# Editing a minibinder against a Paenibacillus 3D domain-containing protein

The target is a 3D domain-containing protein from Paenibacillus, or possibly one domain of it. Its site combines a lysine-rich helix bearing nonpolar side chains with neighboring strands and loops.

Target sequence: MKNTTITKQETQIAKLDKIKQVKHKNDTYKWERFELTAYTNNQGRSVHSKDYGRTASGKMTKAGETIATDWRVLPKGTVVYIDGVGRRVVQDKGGAIKGHRIDVYVRTEHEAEQFGRKKHVKVRVIKWGENKNRK

Starting binder, 68 residues: NEDKDLEDFKFYLAEQDPEVAEIFENALKKNPKKFKKALRKIKKKGGLSDDEIMQEMWDAFIKIMENQ

Predicted starting complex, target first:
Amino acid sequence: MKNTTITKQETQIAKLDKIKQVKHKNDTYKWERFELTAYTNNQGRSVHSKDYGRTASGKMTKAGETIATDWRVLPKGTVVYIDGVGRRVVQDKGGAIKGHRIDVYVRTEHEAEQFGRKKHVKVRVIKWGENKNRK
Amino acid sequence: NEDKDLEDFKFYLAEQDPEVAEIFENALKKNPKKFKKALRKIKKKGGLSDDEIMQEMWDAFIKIMENQ
């Protein structure tokens, strides 16, 4: 049997093994249920402040991306998939956002009112953030 | 559209492991019809959440790779 044929089979087996390993790790992440609300930059901050729109992680709020969480539950930088909402990145926190609560950044107060309060929303972690404060 | 949905799946994989996303992208280029057919079949079931669609696509990806 030629070395080229064996090498191709070994490479394909290695690729498949890698895919299955990552799938298995993904399967061990289970979704959990969270209560969701929405917020805007106008809630408690002056538009004239240089910190207007600045999240607790230092990044600016971005619609379609930013959420606020309890960082002991979903650490800063964690990427989640929120059923019915889509992918979001943990970039912020708030004093009232504790436990299994998520506050979703939206651009306008109208969008926040339309979002409302959603209970028992399925959330799955895609990638855990850095946990440098685990000490 | 199917092209956007497959691109979304690639980014979903890349957040977990960039190497797996690269393997997927190369497989998609080699045989896009198989992946598009799988996506249509998954969506035709109806009633699936976005997460459930991504999990079904993951299973389809493995099956396609097993048959190469």

Every structure and effect described here comes from computation, not measurement. Each mutant is made from the template, the best design so far, and compared with it. Edited positions always belong to the binder.

## 1. Positions 19 and 50

What follows from E to F at position 19 and D to E at position 50? In the template, E19 rests against target K18, while D50 touches and hydrogen-bonds to target Y81.

The pair is predicted to be neutral and is not kept. F19 still meets target K18, but E50 has no lasting partner. Binder Q55 gains a hydrogen bond to target K23, which may offset that loss.

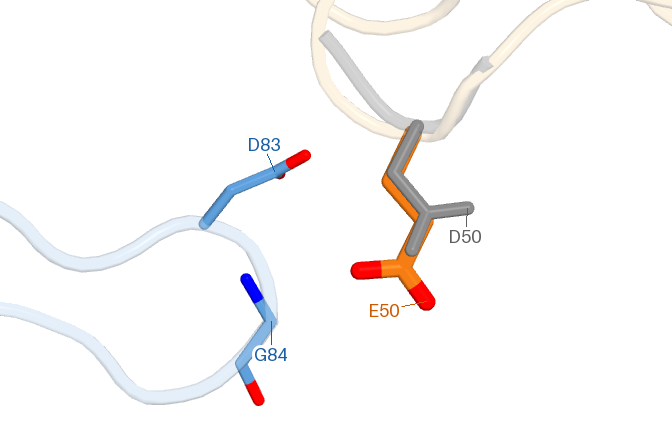
D to E at position 50 near target D83 and G84, with the old binder laid onto the new pose, the old side chain gray, the new one orange and target residues blue. In every panel, a dashed line is a polar contact in that particular model; the discussion ignores those that don't recur across predictions.

## 2. Positions 11 and 19

What about F to L at position 11 with E to F at position 19? F11 has no regular target contact, and E19 lies against target K18.

Predicted affinity is about the same, so the template stays. L11 also lacks a partner, and F19 again keeps the lysine contact, suggesting that position 19 can do without its charge here.

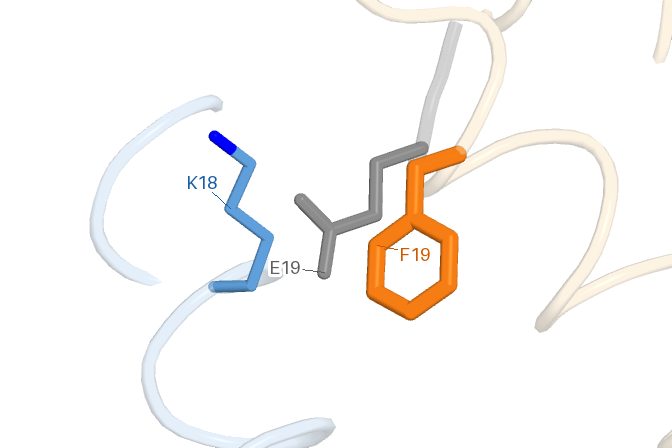
E to F at position 19, beside target K18.

## 3. Positions 8 and 12

How does the binder take D to E at position 8 and Y to F at position 12? D8 makes no consistent contact, whereas Y12 leans on target I126.

The calculation has no real preference, and neither edit is retained. E8 remains unengaged, and F12 only grazes target N26 and R124. The tyrosine hydroxyl seems dispensable.

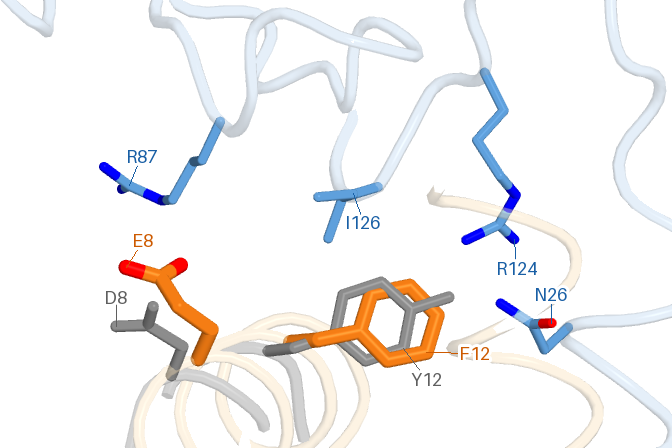
Y to F at position 12 and D to E at position 8, with target N26, R87, R124 and I126.

## 4. Positions 11 and 49

What comes of F to V at position 11 and S to H at position 49? F11 has no fixed partner, and the loop residue S49 just brushes target D83 and K122.

By the model, this mutant is about as likely to bind as the template, which stands. Neither new residue holds a contact. The binder shifts, its Q16 leaving target N26 and I126 and its D51 losing a salt bridge to target R124. The contacts do not explain why this costs so little.

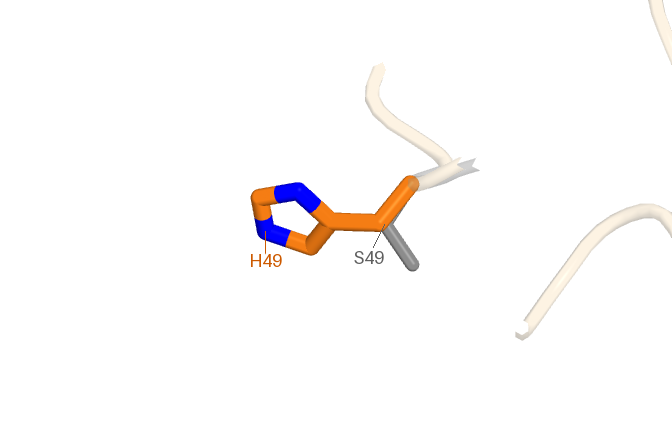
S to H at position 49, with the old binder laid onto the new pose and no target residue close enough to draw.

## 5. Positions 65 and 66

What is the effect of M to H at position 65 and E to K at position 66? On the fourth helix, M65 touches target I19 and makes a backbone hydrogen bond to target Q12. E66 lies against target L16 and forms a salt bridge with target K20.

The result is a predicted loss, and the binder cannot be placed reliably. K66 may repel target K20, and histidine may cover a nonpolar surface less well than methionine, but the effects cannot be separated.

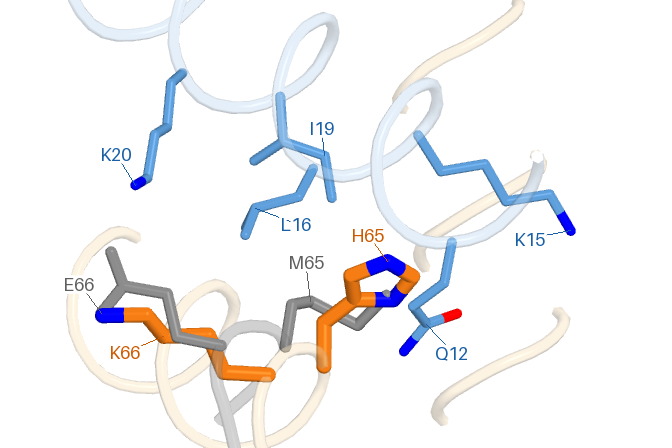
M to H at position 65 and E to K at position 66, with target Q12, L16, I19 and K20.

## 6. Position 58

What does W to Q at position 58 do? The tryptophan, also on the fourth helix, sits against target V22 and K23.

Predicted affinity is lower, and the binding arrangement becomes uncertain. A polar amide is probably a poor cover for the valine and the lysine's hydrocarbon stem.

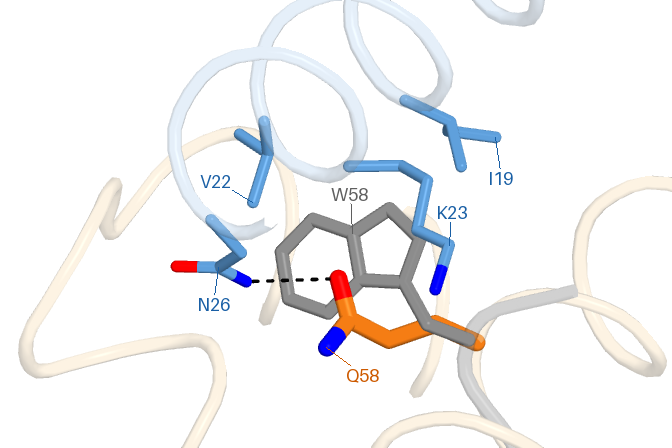
W to Q at position 58, with target I19, V22, K23 and N26.

## 7. Position 17

How does D to V at position 17 fare? This loop aspartate forms a salt bridge with target K18 and touches target V22.

The edit is disfavored by the calculation, which finds no dependable pose. Valine cannot pair with the lysine's charge, and its branched shape may also suit the loop poorly.

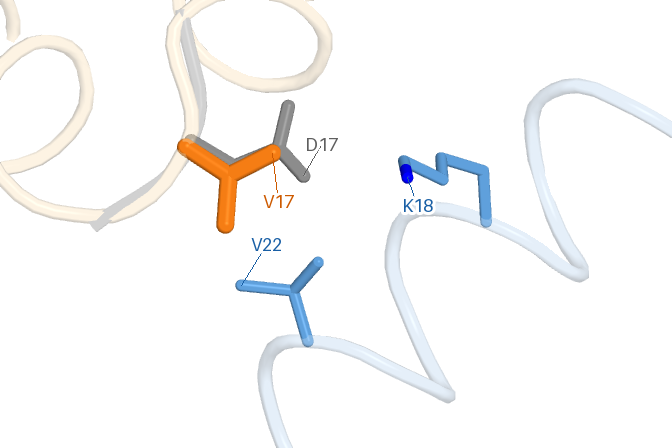
D to V at position 17, laid onto the template's pose, with target K18 and V22.

## 8. Positions 16 and 20

What happens with Q to F at position 16 and V to Y at position 20? Q16, on the first helix, contacts target N26 and I126. V20, on the second, meets target I19 and V22.

The mutant is less likely to bind, by the model, and its placement is unclear. Either ring might crowd the target helix, though neither is tested alone.

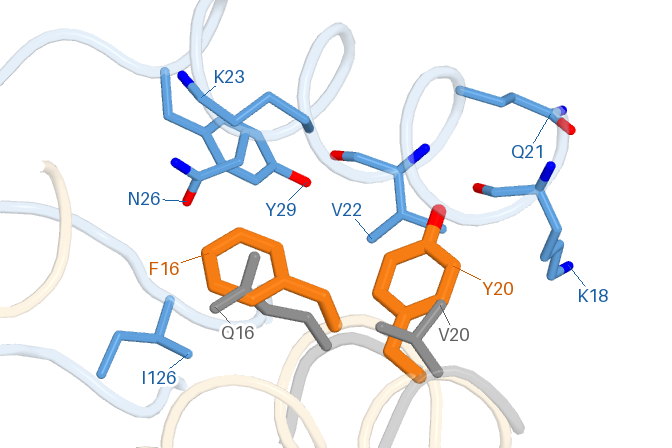
Q to F at position 16 and V to Y at position 20, laid onto the template's pose, with target K18, V22, N26 and I126.

## 9. Positions 58 and 65

Where do W to E at position 58 and M to T at position 65 lead? W58 covers target V22 and K23, while M65 reaches target Q12 and I19.

They bring a large predicted loss, with no trustworthy pose. Both remove nonpolar surface from the fourth helix, which plausibly undermines its fit along the target.

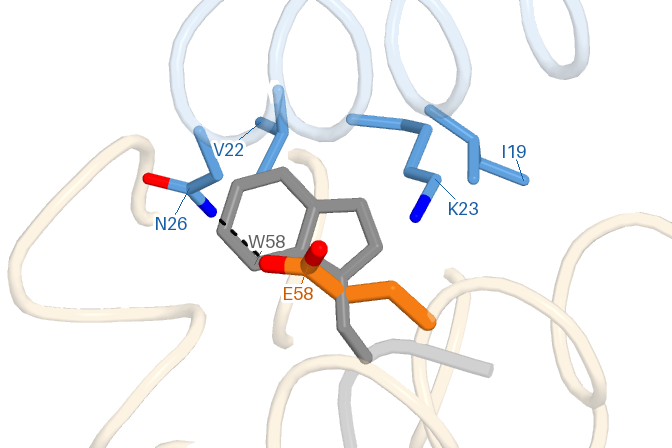
W to E at position 58, with target I19, V22, K23 and N26.

## 10. Positions 20 and 58

And V to E at position 20 with W to D at position 58? The original residues share target V22, with V20 also touching target I19 and W58 target K23.

Predicted affinity is far lower, and no clear arrangement emerges. Despite the nearby lysines, these positions face largely nonpolar atoms, where burying a charge is probably costly.

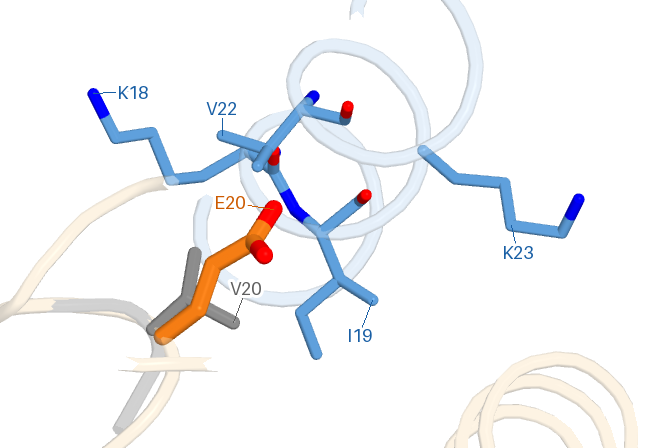
V to E at position 20, laid onto the template's pose, with target K18, I19, V22 and K23.

## 11. Positions 12 and 19

How do Y to R at position 12 and E to D at position 19 play out? Y12 contacts target I126, and E19 contacts target K18.

Together they are predicted to be deleterious, leaving the pose in doubt. Arginine may be unwelcome near target R87 and R124, or aspartate may be too short to lie along the lysine.

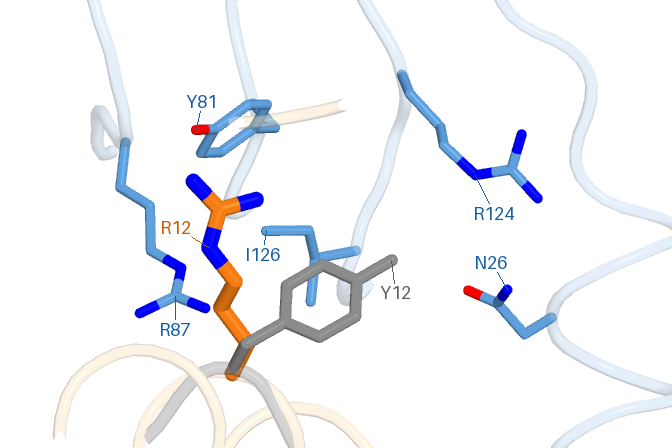
Y to R at position 12, laid onto the template's pose, with target R87, R124 and I126.

## 12. Position 12

What does Y to W at position 12 bring? The template is still the starting design, with Y12 against target I126.

It brings a predicted gain, and the mutant becomes the template. W12 only skims target D83, but the binder shifts. Its E15 and Q16 hydrogen-bond to target Y81 and N26 respectively, and its E19 forms a salt bridge with target K18. Binder Q16 leaves target I126, and binder D51 loses its bridge to target R124. The larger ring seems to act indirectly, by reseating the binder.

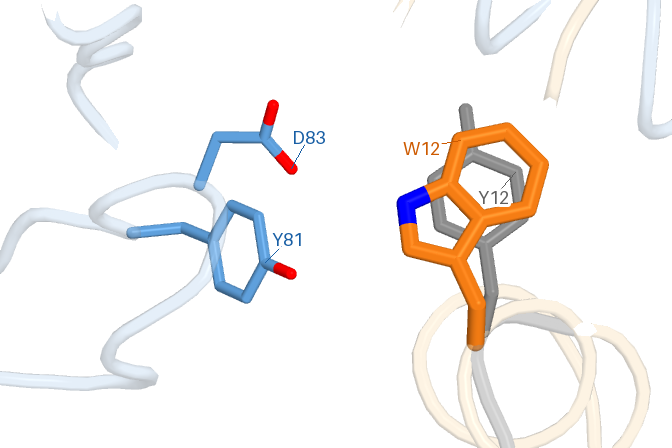
Y to W at position 12, with target Y81 and D83 and the old binder laid onto the new pose.

## 13. Positions 16 and 58

What results from Q to I at position 16 and W to I at position 58? Q16 now hydrogen-bonds to target N26, and W58 spans target V22, K23 and N26.

The calculation disfavors the pair, so it is dropped. In a shifted pose, I16 meets target V22 and K25, while I58 keeps only target K23. Binder E15 loses its bond to target Y81, and binder D17 its bridge to target K18. The new packing may not repay the lost contacts in this setting.

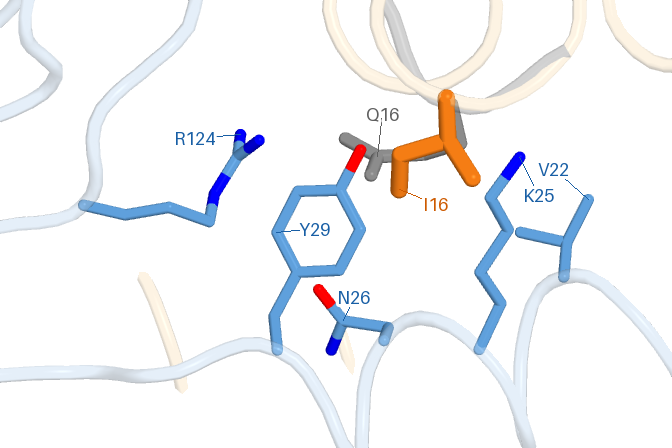
Q to I at position 16, with target V22, K25, N26 and Y29 and the old binder laid onto the new pose.

## 14. Positions 55 and 58

What if Q to S at position 55 accompanies W to I at position 58? Q55 hydrogen-bonds to target K23 and N26, both of which W58 touches along with target V22.

Predicted affinity is higher, and both edits enter the template. S55 hydrogen-bonds to target K23 and D27, and I58 rests on target K23 and N26. Binder W12 now engages target N26 and Y81, and binder E15 trades target Y81 for a salt bridge with target R124, although binder D17 loses its bridge. The smaller side chains may fit the helix better together, but neither can be credited alone.

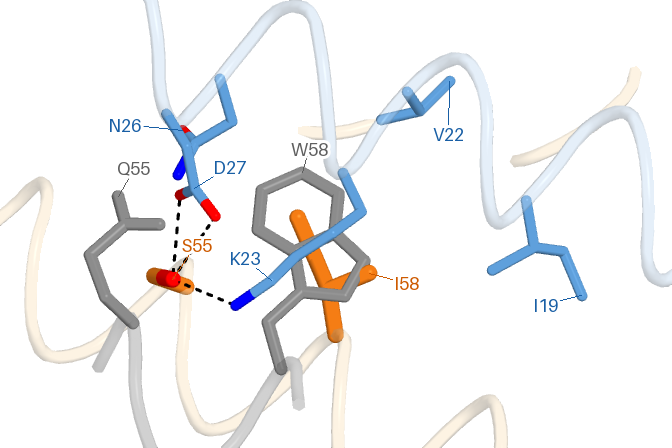
Q to S at position 55 and W to I at position 58, with target V22, K23, N26 and D27.

## 15. Positions 16 and 51

How does this template respond to Q to I at position 16 and D to S at position 51? Q16 lies among target V22, K25 and Y29, hydrogen-bonding to that tyrosine and the backbone of target N26. D51 touches target W31 and forms a salt bridge with target K122.

The mutant is favored by the calculation and becomes the template. I16 nestles against target V22, K25, N26 and Y29, and S51 keeps target W31 without the salt bridge. Isoleucine may suit this partly nonpolar hollow. Since mutant 13 also has I16 and I58, their value likely depends on one or both serines.

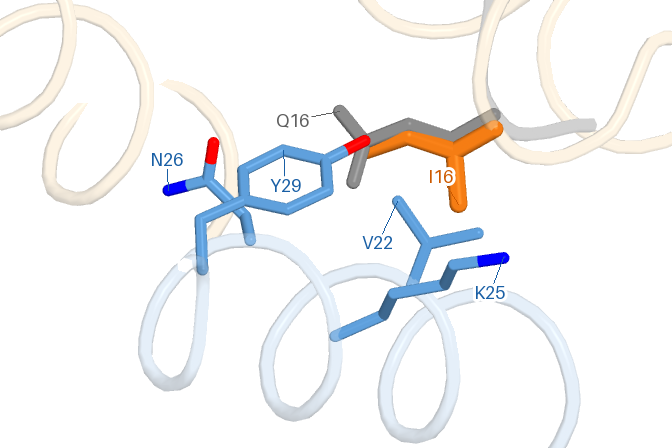
Q to I at position 16, with target V22, K25, N26 and Y29.

## 16. Position 66

What is the consequence of E to Q at position 66? In this template, E66 touches only target L16.

Predicted affinity hardly moves, and the edit is left out. Q66 keeps that contact, while binder M65 loses its own with the leucine and binder S51 gains a backbone hydrogen bond to target N26. A negative charge appears unnecessary here.

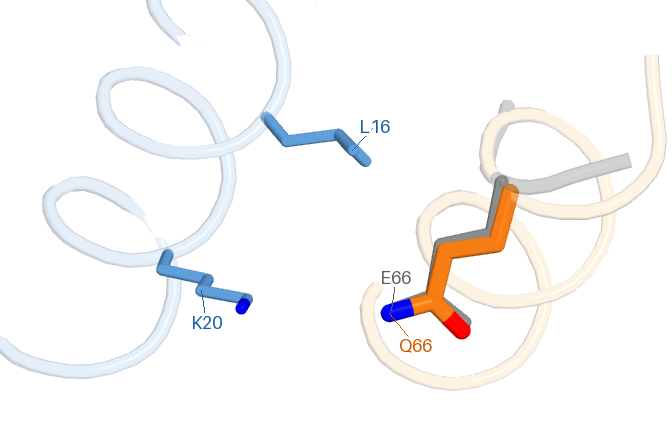
E to Q at position 66, with target L16 and K20.

## 17. Position 20

How does V to K at position 20 turn out? V20 sits among target K18, I19 and V22.

By the model, the mutant is far less likely to bind and has no reliable pose. Lysine probably forces a long, charged chain into a snug nonpolar spot beside the target's own lysines.

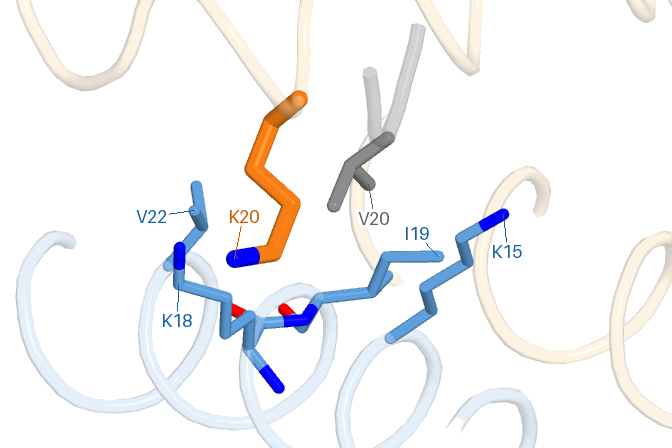
V to K at position 20, with target K15, K18, I19 and V22.

## What does this target want from a binder?

The best design is mutant 15, which carries W12, I16, S51, S55 and I58. Its predicted affinity is far higher than that of the starting design, and its interface is modelled with confidence.

Final sequence: NEDKDLEDFKFWLAEIDPEVAEIFENALKKNPKKFKKALRKIKKKGGLSDSEIMSEMIDAFIKIMENQ

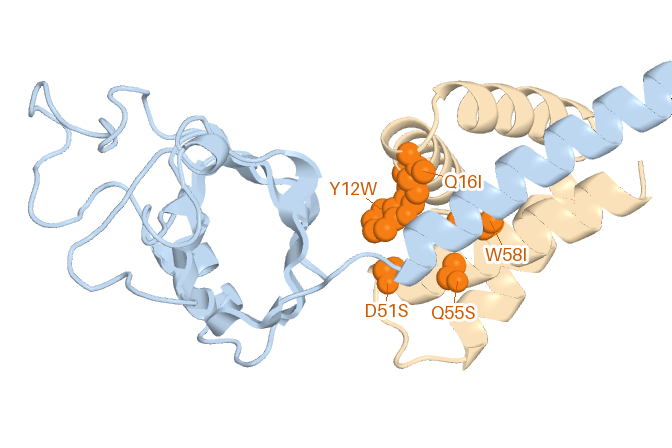
The final complex, with the target pale blue, the binder pale orange and side chains that differ from the start as orange spheres.

The predictions favor a nonpolar face along the target helix. Binder I16, V20, I58, F61, I62 and M65 cover target L16, I19 and V22 and their neighbors. Position 20 does best with compact valine, while position 58 takes tryptophan or, alongside S55, isoleucine.

Polar contacts border this face. Binder S55 bonds to target K23 and D27, and binder E15, E19 and D59 pair with target R87 and R124, K18, and K23 respectively. Position 12 favors an aromatic ring, with tryptophan the only edit to give a predicted gain alone.

The predictions argue against lysine at position 20, glutamine at 58 and, in the starting design, valine at 17. On the weaker evidence of paired edits, they also discourage acids at 20 or 58, bulky rings at 16 or 20, polar replacements at 65, and positive charge at 12 or 66.